# Substitutions in a minibinder against a bacterial nitric oxide dioxygenase

The target was a bacterial nitric oxide dioxygenase.

Target sequence: MNDQQKRLVQTSFARIVPKSEYAAKVFYGRLFEIIPEVQPLFKSDLKTQGIKLFQVISFAVCSLDNMDELLPLLHDLGRRHVKYGTQDSHYAFVGESLIWTLEKVLKDDFTPEIRQAWLDVYSLMAAAMAEAASQEIT

Starting binder sequence: MTFLERTYAGLSPELRRLYRREARELFRQAREYAAEGSPRSRRLGRIVRKFARKLERALRIVDEREAAQ

Structure prediction before any mutation:
């Protein structure tokens, strides 16, 4: 990612966090609509789950300039998700739900440039998690 | 202003309290990683603790700015 994309992600995320409760409802509502079989994996109420989700995203967004810190955490998350039976297709549904949420919260401010920057961040995260999960199997 | 200060500047008092609770949870998780003992887990513990400190500092700075208004 270039510096402009990192700034776009950081500034847009700062606008999401004050609306964390609404954003979480939008995210999980969409996720459970498109892949309902993952719903039993979420035991906490959606407000608590949403805060945890945005904390992980905040860590990732904060660490875009420091891959030495970001990658070990993403690899650990990927290894842990193997125990839950996570498939590569699940990451695609999570990504779709994330983009849906950003669009609904940001509305007219969700420009094509911001969309692409978030796709690039999410693709990096998903690839790192999937890579670690693959290594655990093989 | 740091990224975390900008991110948390707009939080309601209720949301700031929730994110402070999550910062305390991050410190607990860092201790759990350290207790697992492997080099990988100890490194994860240091990484998570470093982020927890950044988060707590940003929330404290936001609280101080509001108190100064």
């Amino acid at each position: 990612m270039n510096d402009q994309q990192k700034r776009l992600v950081q500034t847009s995320f700062a606008r999401i966090v004050p609306k964390s409760e609404y954003a979480a409802k939008v995210f999980y509502g969409r996720l459970f609509e498109i892949i309902p079989e993952v719903q039993p994996l979420f035991k906490s109420d959606l407000k608590t789950q949403g805060i945890k989700l945005f904390q992980v995203i905040s860590f990732a967004v904060c660490s875009l300039d420091n891959m030495d810190e970001l990658l070990p955490l993403l690899h650990d998350l990927g290894r842990r998700h193997v125990k839950y039976g996570t498939q590569d297709s699940h990451y695609a549904f999570v990504g779709e739900s994330l983009i849906w949420t950003l669009e609904k919260v940001l509305k007219d401010d969700f420009t094509p440039e911001i969309r692409q920057a978030w796709l690039d961040v999410y693709s990096l995260m998903a690839a790192a998690m999937a890579e670690a999960a693959s290594q655990e199997i093989t | 202003m740091t990224f975390l200060e900008r991110t948390y500047a707009g939080l309601s008092p209720e949301l700031r309290r929730l994110y402070r609770r999550e910062a305390r949870e991050l410190f607990r998780q860092a201790r759990e990683y350290a207790a697992e003992g492997s080099p990988r887990s100890r490194r994860l513990g240091r990484i998570v603790r470093k982020f927890a400190r950044k988060l707590e500092r940003a929330l404290r700075i936001v609280d101080e700015r509001e108190a100064a208004q």

All structures and effects on binding described here were predicted computationally, and none was measured.

1. The first mutant carried Glu22→Arg in the binder's second helix, where the glutamate lay against target Ile51. It ranked worse than the starting design, which remained the incumbent. No reliable binding arrangement emerged, so its contacts could not be read. The charge reversal may have been unwelcome near target Lys47 and Lys52.

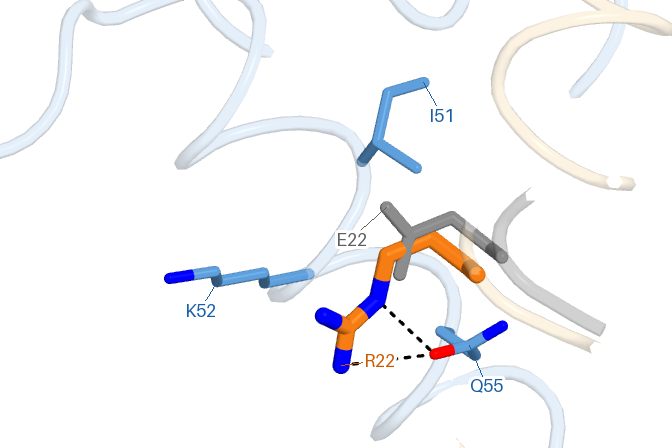
Glu22→Arg beside target Ile51, Lys52 and Gln55, with the old side chain in gray, the new one in orange and target residues in blue. The close-ups each come from a single predicted structure, whose polar contacts are dashed; a bond that most other predictions lack is treated as absent in the text.

2. Leu18→Asp, in the same helix, replaced a leucine that rested on target Lys47. The mutant was predicted to bind more tightly and became the incumbent. Asp18 formed a salt bridge with that lysine and also touched target Ile51, suggesting that a carboxylate suited this basic site better than a hydrocarbon.

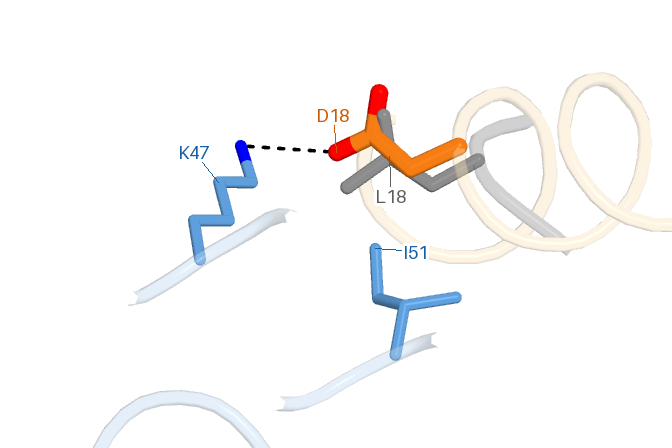
Leu18→Asp with target Lys47 and Ile51.

3. In the first helix, Phe3→Leu shrank a side chain that contacted target Gln10, Phe13, Val61 and Cys62. This was predicted to be advantageous and was carried forward. Leu3 touched only Gln10 and Cys62, so the gain did not come from broader contact. The smaller residue may simply have fitted more comfortably.

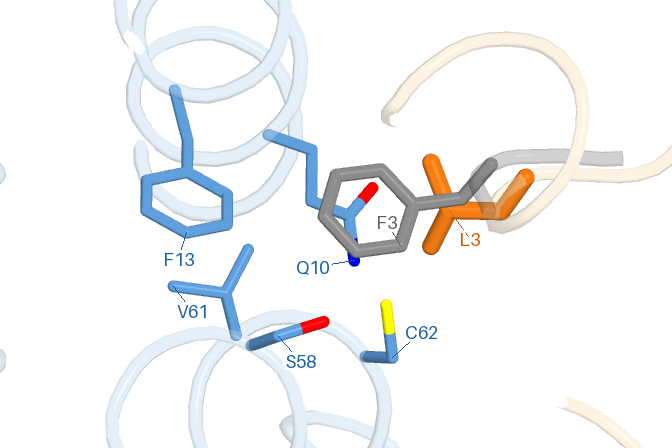
Phe3→Leu among target Gln10, Phe13, Val61 and Cys62.

4. Tyr19→Met altered a second-helix residue that hydrogen-bonded to target Ser20 and packed against Ile51, Phe54 and Gln55. The mutant ranked far worse and was discarded. It could not be placed on the target with confidence. In this background, a flexible thioether apparently could not stand in for the ring and its hydroxyl.

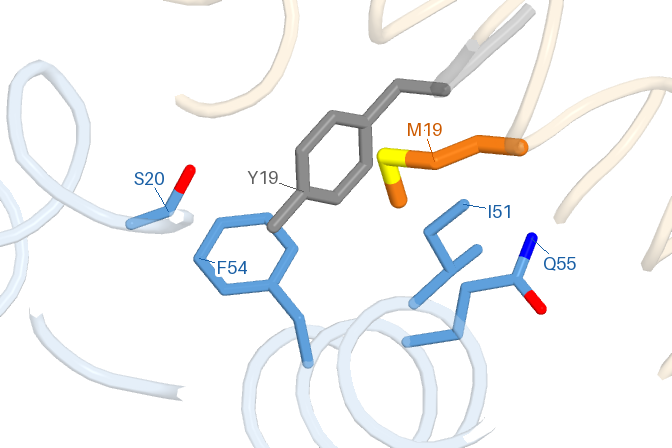
Tyr19→Met with target Ser20, Ile51, Phe54 and Gln55.

5. Arg6→Phe + Tyr8→Phe changed the first helix, where Arg6 grazed target Ala14 and Tyr8 lay on target Val17 and hydrogen-bonded to Ser58. Predicted binding was essentially unchanged, and the incumbent stood. Phe6 covered target Thr11 and Ala14, while Phe8 stayed against Val17 and Ser58 without the hydrogen bond. Binder Glu14 also lost its salt bridge to target Lys47. Gains and losses may have cancelled.

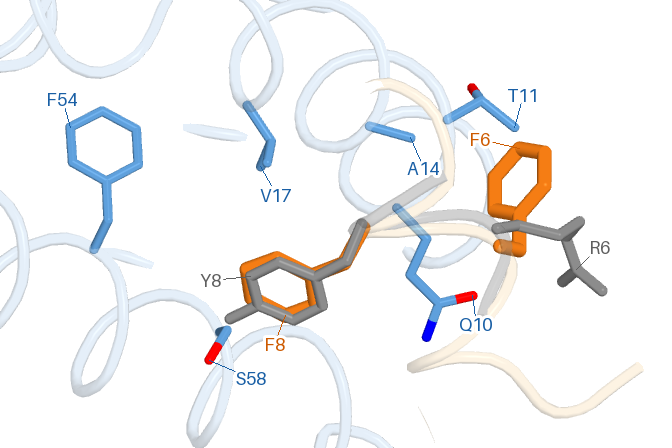
Arg6→Phe + Tyr8→Phe near target Thr11, Ala14, Val17 and Ser58.

6. Asp18→Pro + Tyr19→Arg + Arg43→Lys replaced the partner of target Lys47, the ring beside target Ile51 and Phe54, and a third-helix hydrogen-bond donor to the backbone of target Asp68. The combination was predicted to be severely damaging and was dropped. Pro18 made no lasting contact, Arg19 retained only Phe54, and Lys43 merely brushed target Asp68 and Pro72. A helix-disrupting proline and a charge on a nonpolar patch were both plausible causes, but could not be separated.

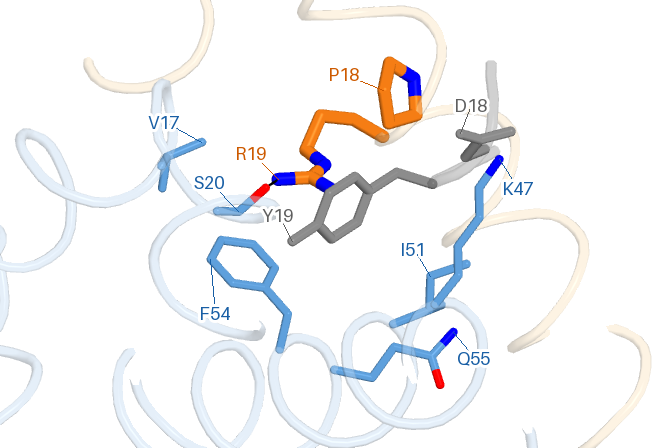
Asp18→Pro and Tyr19→Arg near target Lys47, Ile51 and Phe54.

7. Leu3→Ile exchanged the residue touching target Gln10 and Cys62 for its isomer. Weaker binding was predicted, so leucine stayed. Ile3 reached the same partners, and the contacts did not explain the loss. Branching close to the backbone may have suited the helix less well.

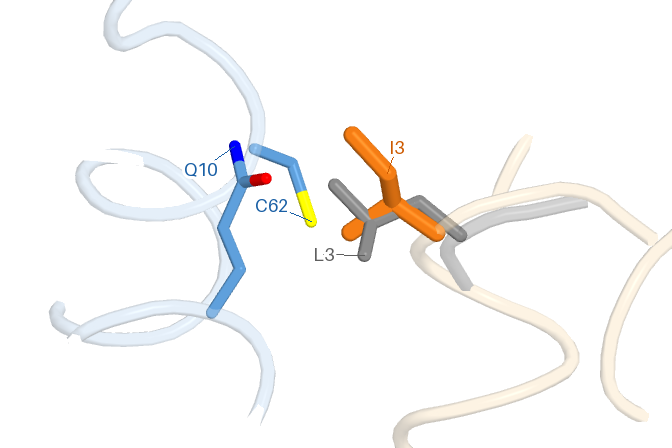
Leu3→Ile with target Gln10 and Cys62.

8. Leu11→Lys lay in the loop after the first helix, where leucine packed against target Val17. The substitution was expected to hurt and was not kept. Lys11 did form a salt bridge with target Glu21 and hydrogen bonds to Ser20 and the Val17 backbone. However, binder Leu3 moved from target Gln10 and Cys62 to Phe13 and Ala14, suggesting that the new bonds came at the cost of displacing the first helix.

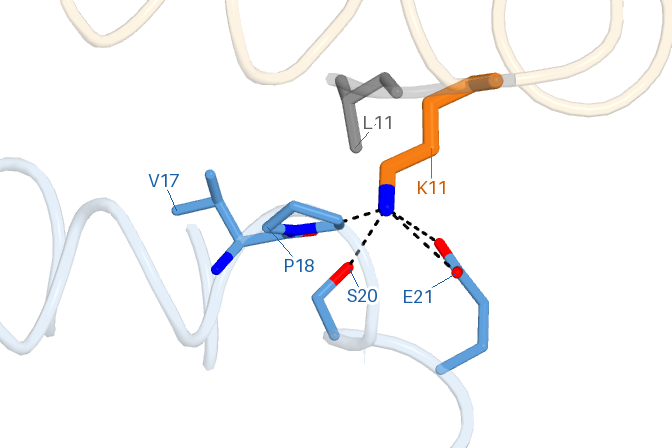
Leu11→Lys with target Val17, Ser20 and Glu21.

9. Tyr19→Ala removed the ring that met target Ser20, Ile51, Phe54 and Gln55. The mutant was predicted to bind far more weakly and was rejected. No dependable model of the complex resulted. A methyl group was presumably too small to cover this largely hydrophobic patch.

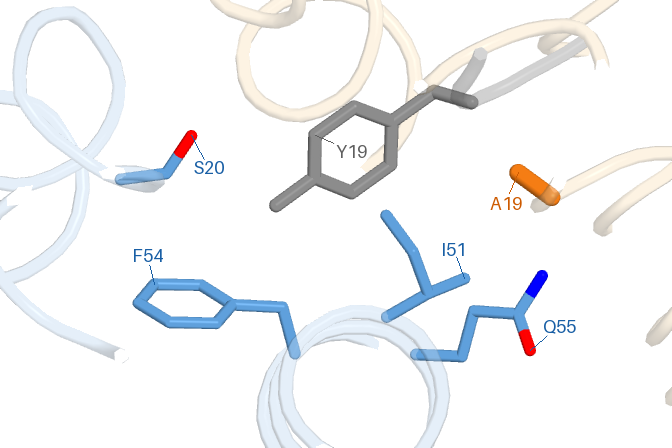
Tyr19→Ala with target Ser20, Ile51, Phe54 and Gln55.

10. Thr7→Tyr enlarged a first-helix residue lying against target Phe13 and Val17. It ranked below the incumbent and was set aside. Tyr7 additionally reached target Ala14, Val61 and Cys62 and hydrogen-bonded to the Gln10 backbone, but binder Tyr8 left Val17 and the salt bridge from binder Glu14 to target Lys47 disappeared. The ring probably crowded the interface.

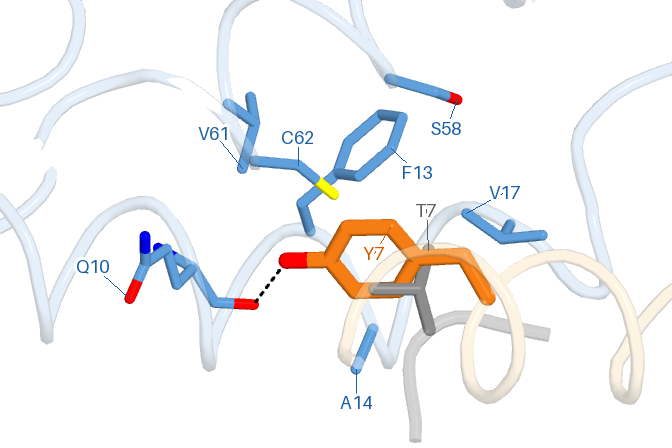
Thr7→Tyr among target Gln10, Phe13, Ala14, Val17, Val61 and Cys62.

11. Arg6→Phe + Leu11→Ala + Gln29→Glu replaced residues that, respectively, skimmed target Ala14, rested on target Val17 and made no persistent target contact. Together they were predicted to stabilize the complex, and all were adopted. Phe6 packed against target Thr11 and Ala14, Ala11 lightly touched Val17 and Pro18, and Glu29 remained uninvolved. Binder Leu15 settled onto target Pro18 and Ser20, perhaps because the smaller loop residue made room, although no substitution could be credited individually.

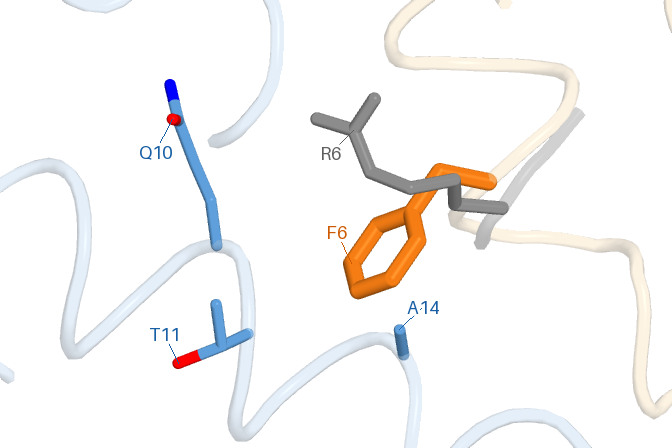
Arg6→Phe with target Gln10, Thr11 and Ala14.

12. Phe6→Met replaced the ring over target Thr11 and Ala14 with a flexible chain. The change was predicted to be tolerated but no improvement, so phenylalanine was retained. Met6 kept those partners and reached target Gln10, suggesting that nonpolar cover here did not need to be aromatic.

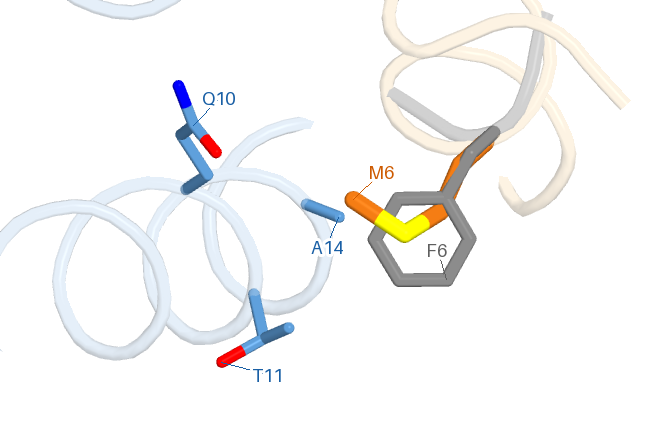
Phe6→Met with target Gln10, Thr11 and Ala14.

13. In the third helix, Leu44→His affected a residue packed against target Pro72 and Asp76. It was predicted to destabilize the complex, leaving the incumbent in place. His44 still touched Asp76 and hydrogen-bonded to the Pro72 backbone, but binder Arg43 lost its bond to the backbone of target Asp68. The polar ring was probably a poorer match for proline's hydrocarbon surface.

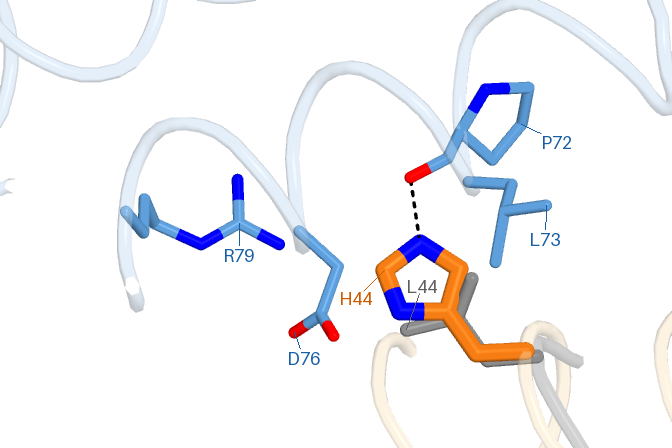
Leu44→His with target Pro72, Leu73, Asp76 and Arg79.

14. Leu3→Phe + Phe6→Arg + Tyr19→Phe restored the starting residues facing target Gln10 and Cys62 and target Thr11 and Ala14, and removed the hydroxyl bonded to target Ser20. The mutant ranked worse and was not pursued. Phe3 added target Val61, Arg6 scarcely reached Ala14, and Phe19 kept target Ile51 and Phe54 but lost the hydrogen bond. The result agreed with the earlier preference for Leu3, though any of the substitutions could have contributed.

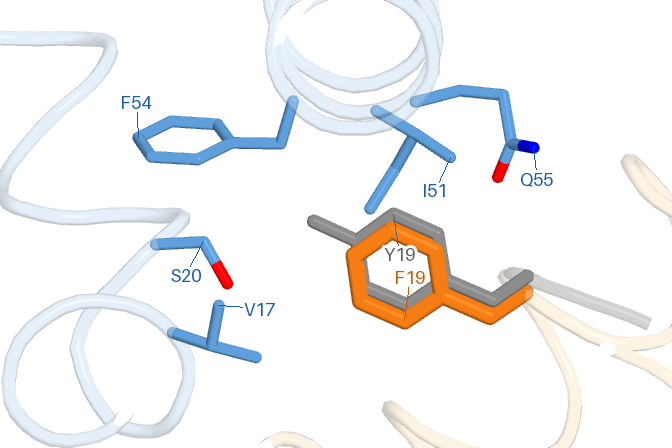
Tyr19→Phe with target Ser20, Ile51 and Phe54.

15. Leu15→Tyr, early in the second helix, replaced a side chain seated on target Pro18 and Ser20. Much weaker binding was predicted, and leucine was kept. Tyr15 left those partners to touch and hydrogen-bond with target Glu21, while binder Glu22 lost contact with target Gln55. The ring seemed too large for leucine's place.

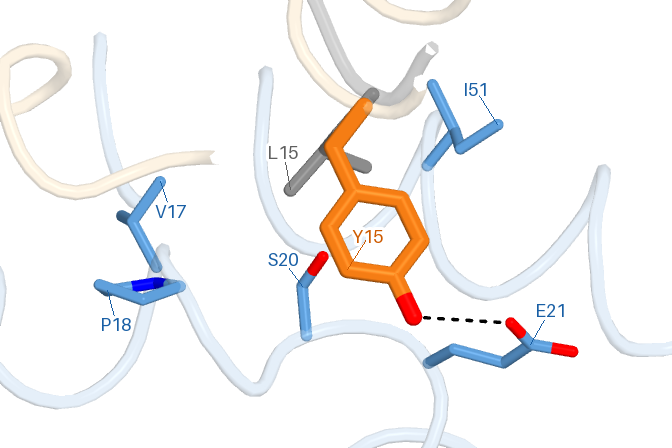
Leu15→Tyr near target Pro18, Ser20 and Glu21.

16. Ala11→Met lengthened the loop residue that just reached target Val17 and Pro18. This was expected to hurt considerably, and alanine remained. Met11 packed against those residues, but binder Leu3, Phe6 and Thr7 lost target Cys62, Thr11 and Phe13, respectively. As with lysine, a long side chain here appeared to shift the first helix.

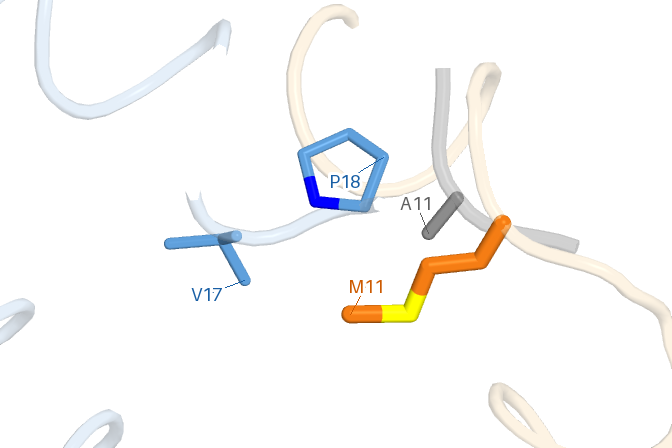
Ala11→Met with target Val17 and Pro18.

17. Tyr19→Met + Phe51→Trp replaced the tyrosine contacting target Ser20, Ile51 and Phe54 and a third-helix ring lying on target Phe59. The pair ranked better and became the incumbent. Met19 packed against target Ile51, Phe54 and Gln55. Trp51 spanned target Ser58, Phe59 and Cys62 and hydrogen-bonded to Gln55, as an indole can and a phenyl ring cannot. Binder Glu14 also regained its salt bridge to target Lys47. Since Tyr19→Met alone had ranked far worse, tryptophan may have compensated, but it was never tested singly and the background had also changed.

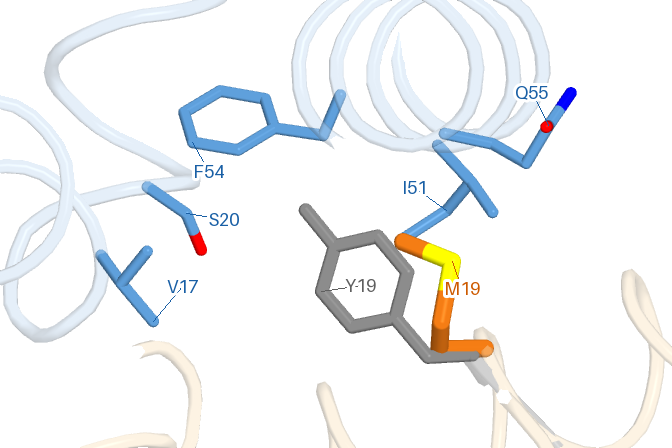
Tyr19→Met with target Ser20, Ile51, Phe54 and Gln55.

18. Phe6→Tyr added a hydroxyl to the ring over target Thr11 and Ala14. The mutant ranked about level with the incumbent, which was retained. Tyr6 touched the same residues, and its hydroxyl apparently found no partner.

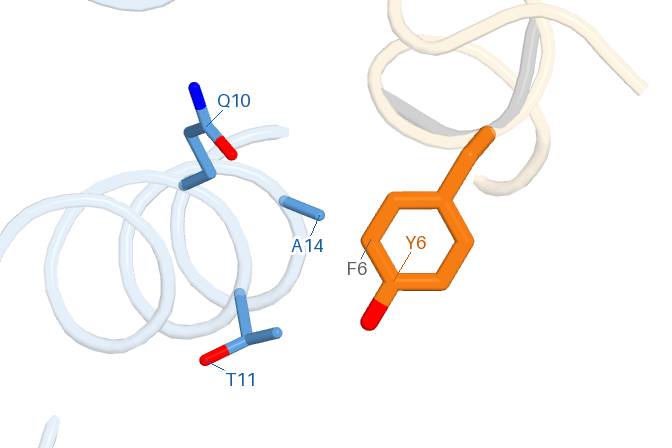
Phe6→Tyr with target Gln10, Thr11 and Ala14.

The best design overall was mutant 17, which ranked far better than the start and had a confidently predicted interface. It carried Phe3→Leu + Arg6→Phe + Leu11→Ala + Leu18→Asp + Tyr19→Met + Gln29→Glu + Phe51→Trp.

Final binder sequence: MTLLEFTYAGASPELRRDMRREARELFREAREYAAEGSPRSRRLGRIVRKWARKLERALRIVDEREAAQ

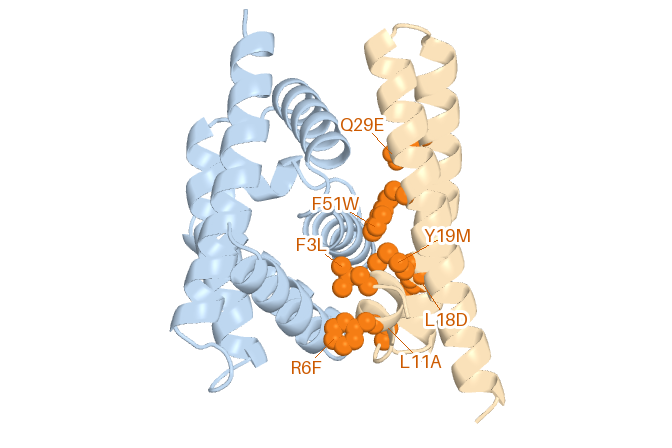
The whole final complex, with the target in pale blue, the binder in pale orange and side chains that differ from the start as orange spheres.

At the centre of the interface, the predictions favored a substantial, uncharged residue at binder position 19, against target Ile51 and Phe54. Tyrosine served with Phe51, whereas methionine succeeded only in a design with Trp51, which covered target Ser58, Phe59 and Cys62. Acidic residues were favored at binder positions 18 and 22, facing target Lys47 and Lys52.

Elsewhere the predictions favored modest size: leucine at binder positions 3, 15 and 44, threonine at 7, and a short residue at 11. Position 6 accepted phenylalanine, methionine or tyrosine over target Thr11 and Ala14. Binder Tyr33, Ile47 and Lys50 also contacted the target, at Asp76, Phe59 and Glu69 respectively, but were never varied. The changes to avoid, on these predictions, were arginine at 22, alanine at 19, isoleucine at 3, histidine at 44, and long or bulky side chains at 7, 11 and 15, where new hydrogen bonds or packing came at the expense of existing contacts.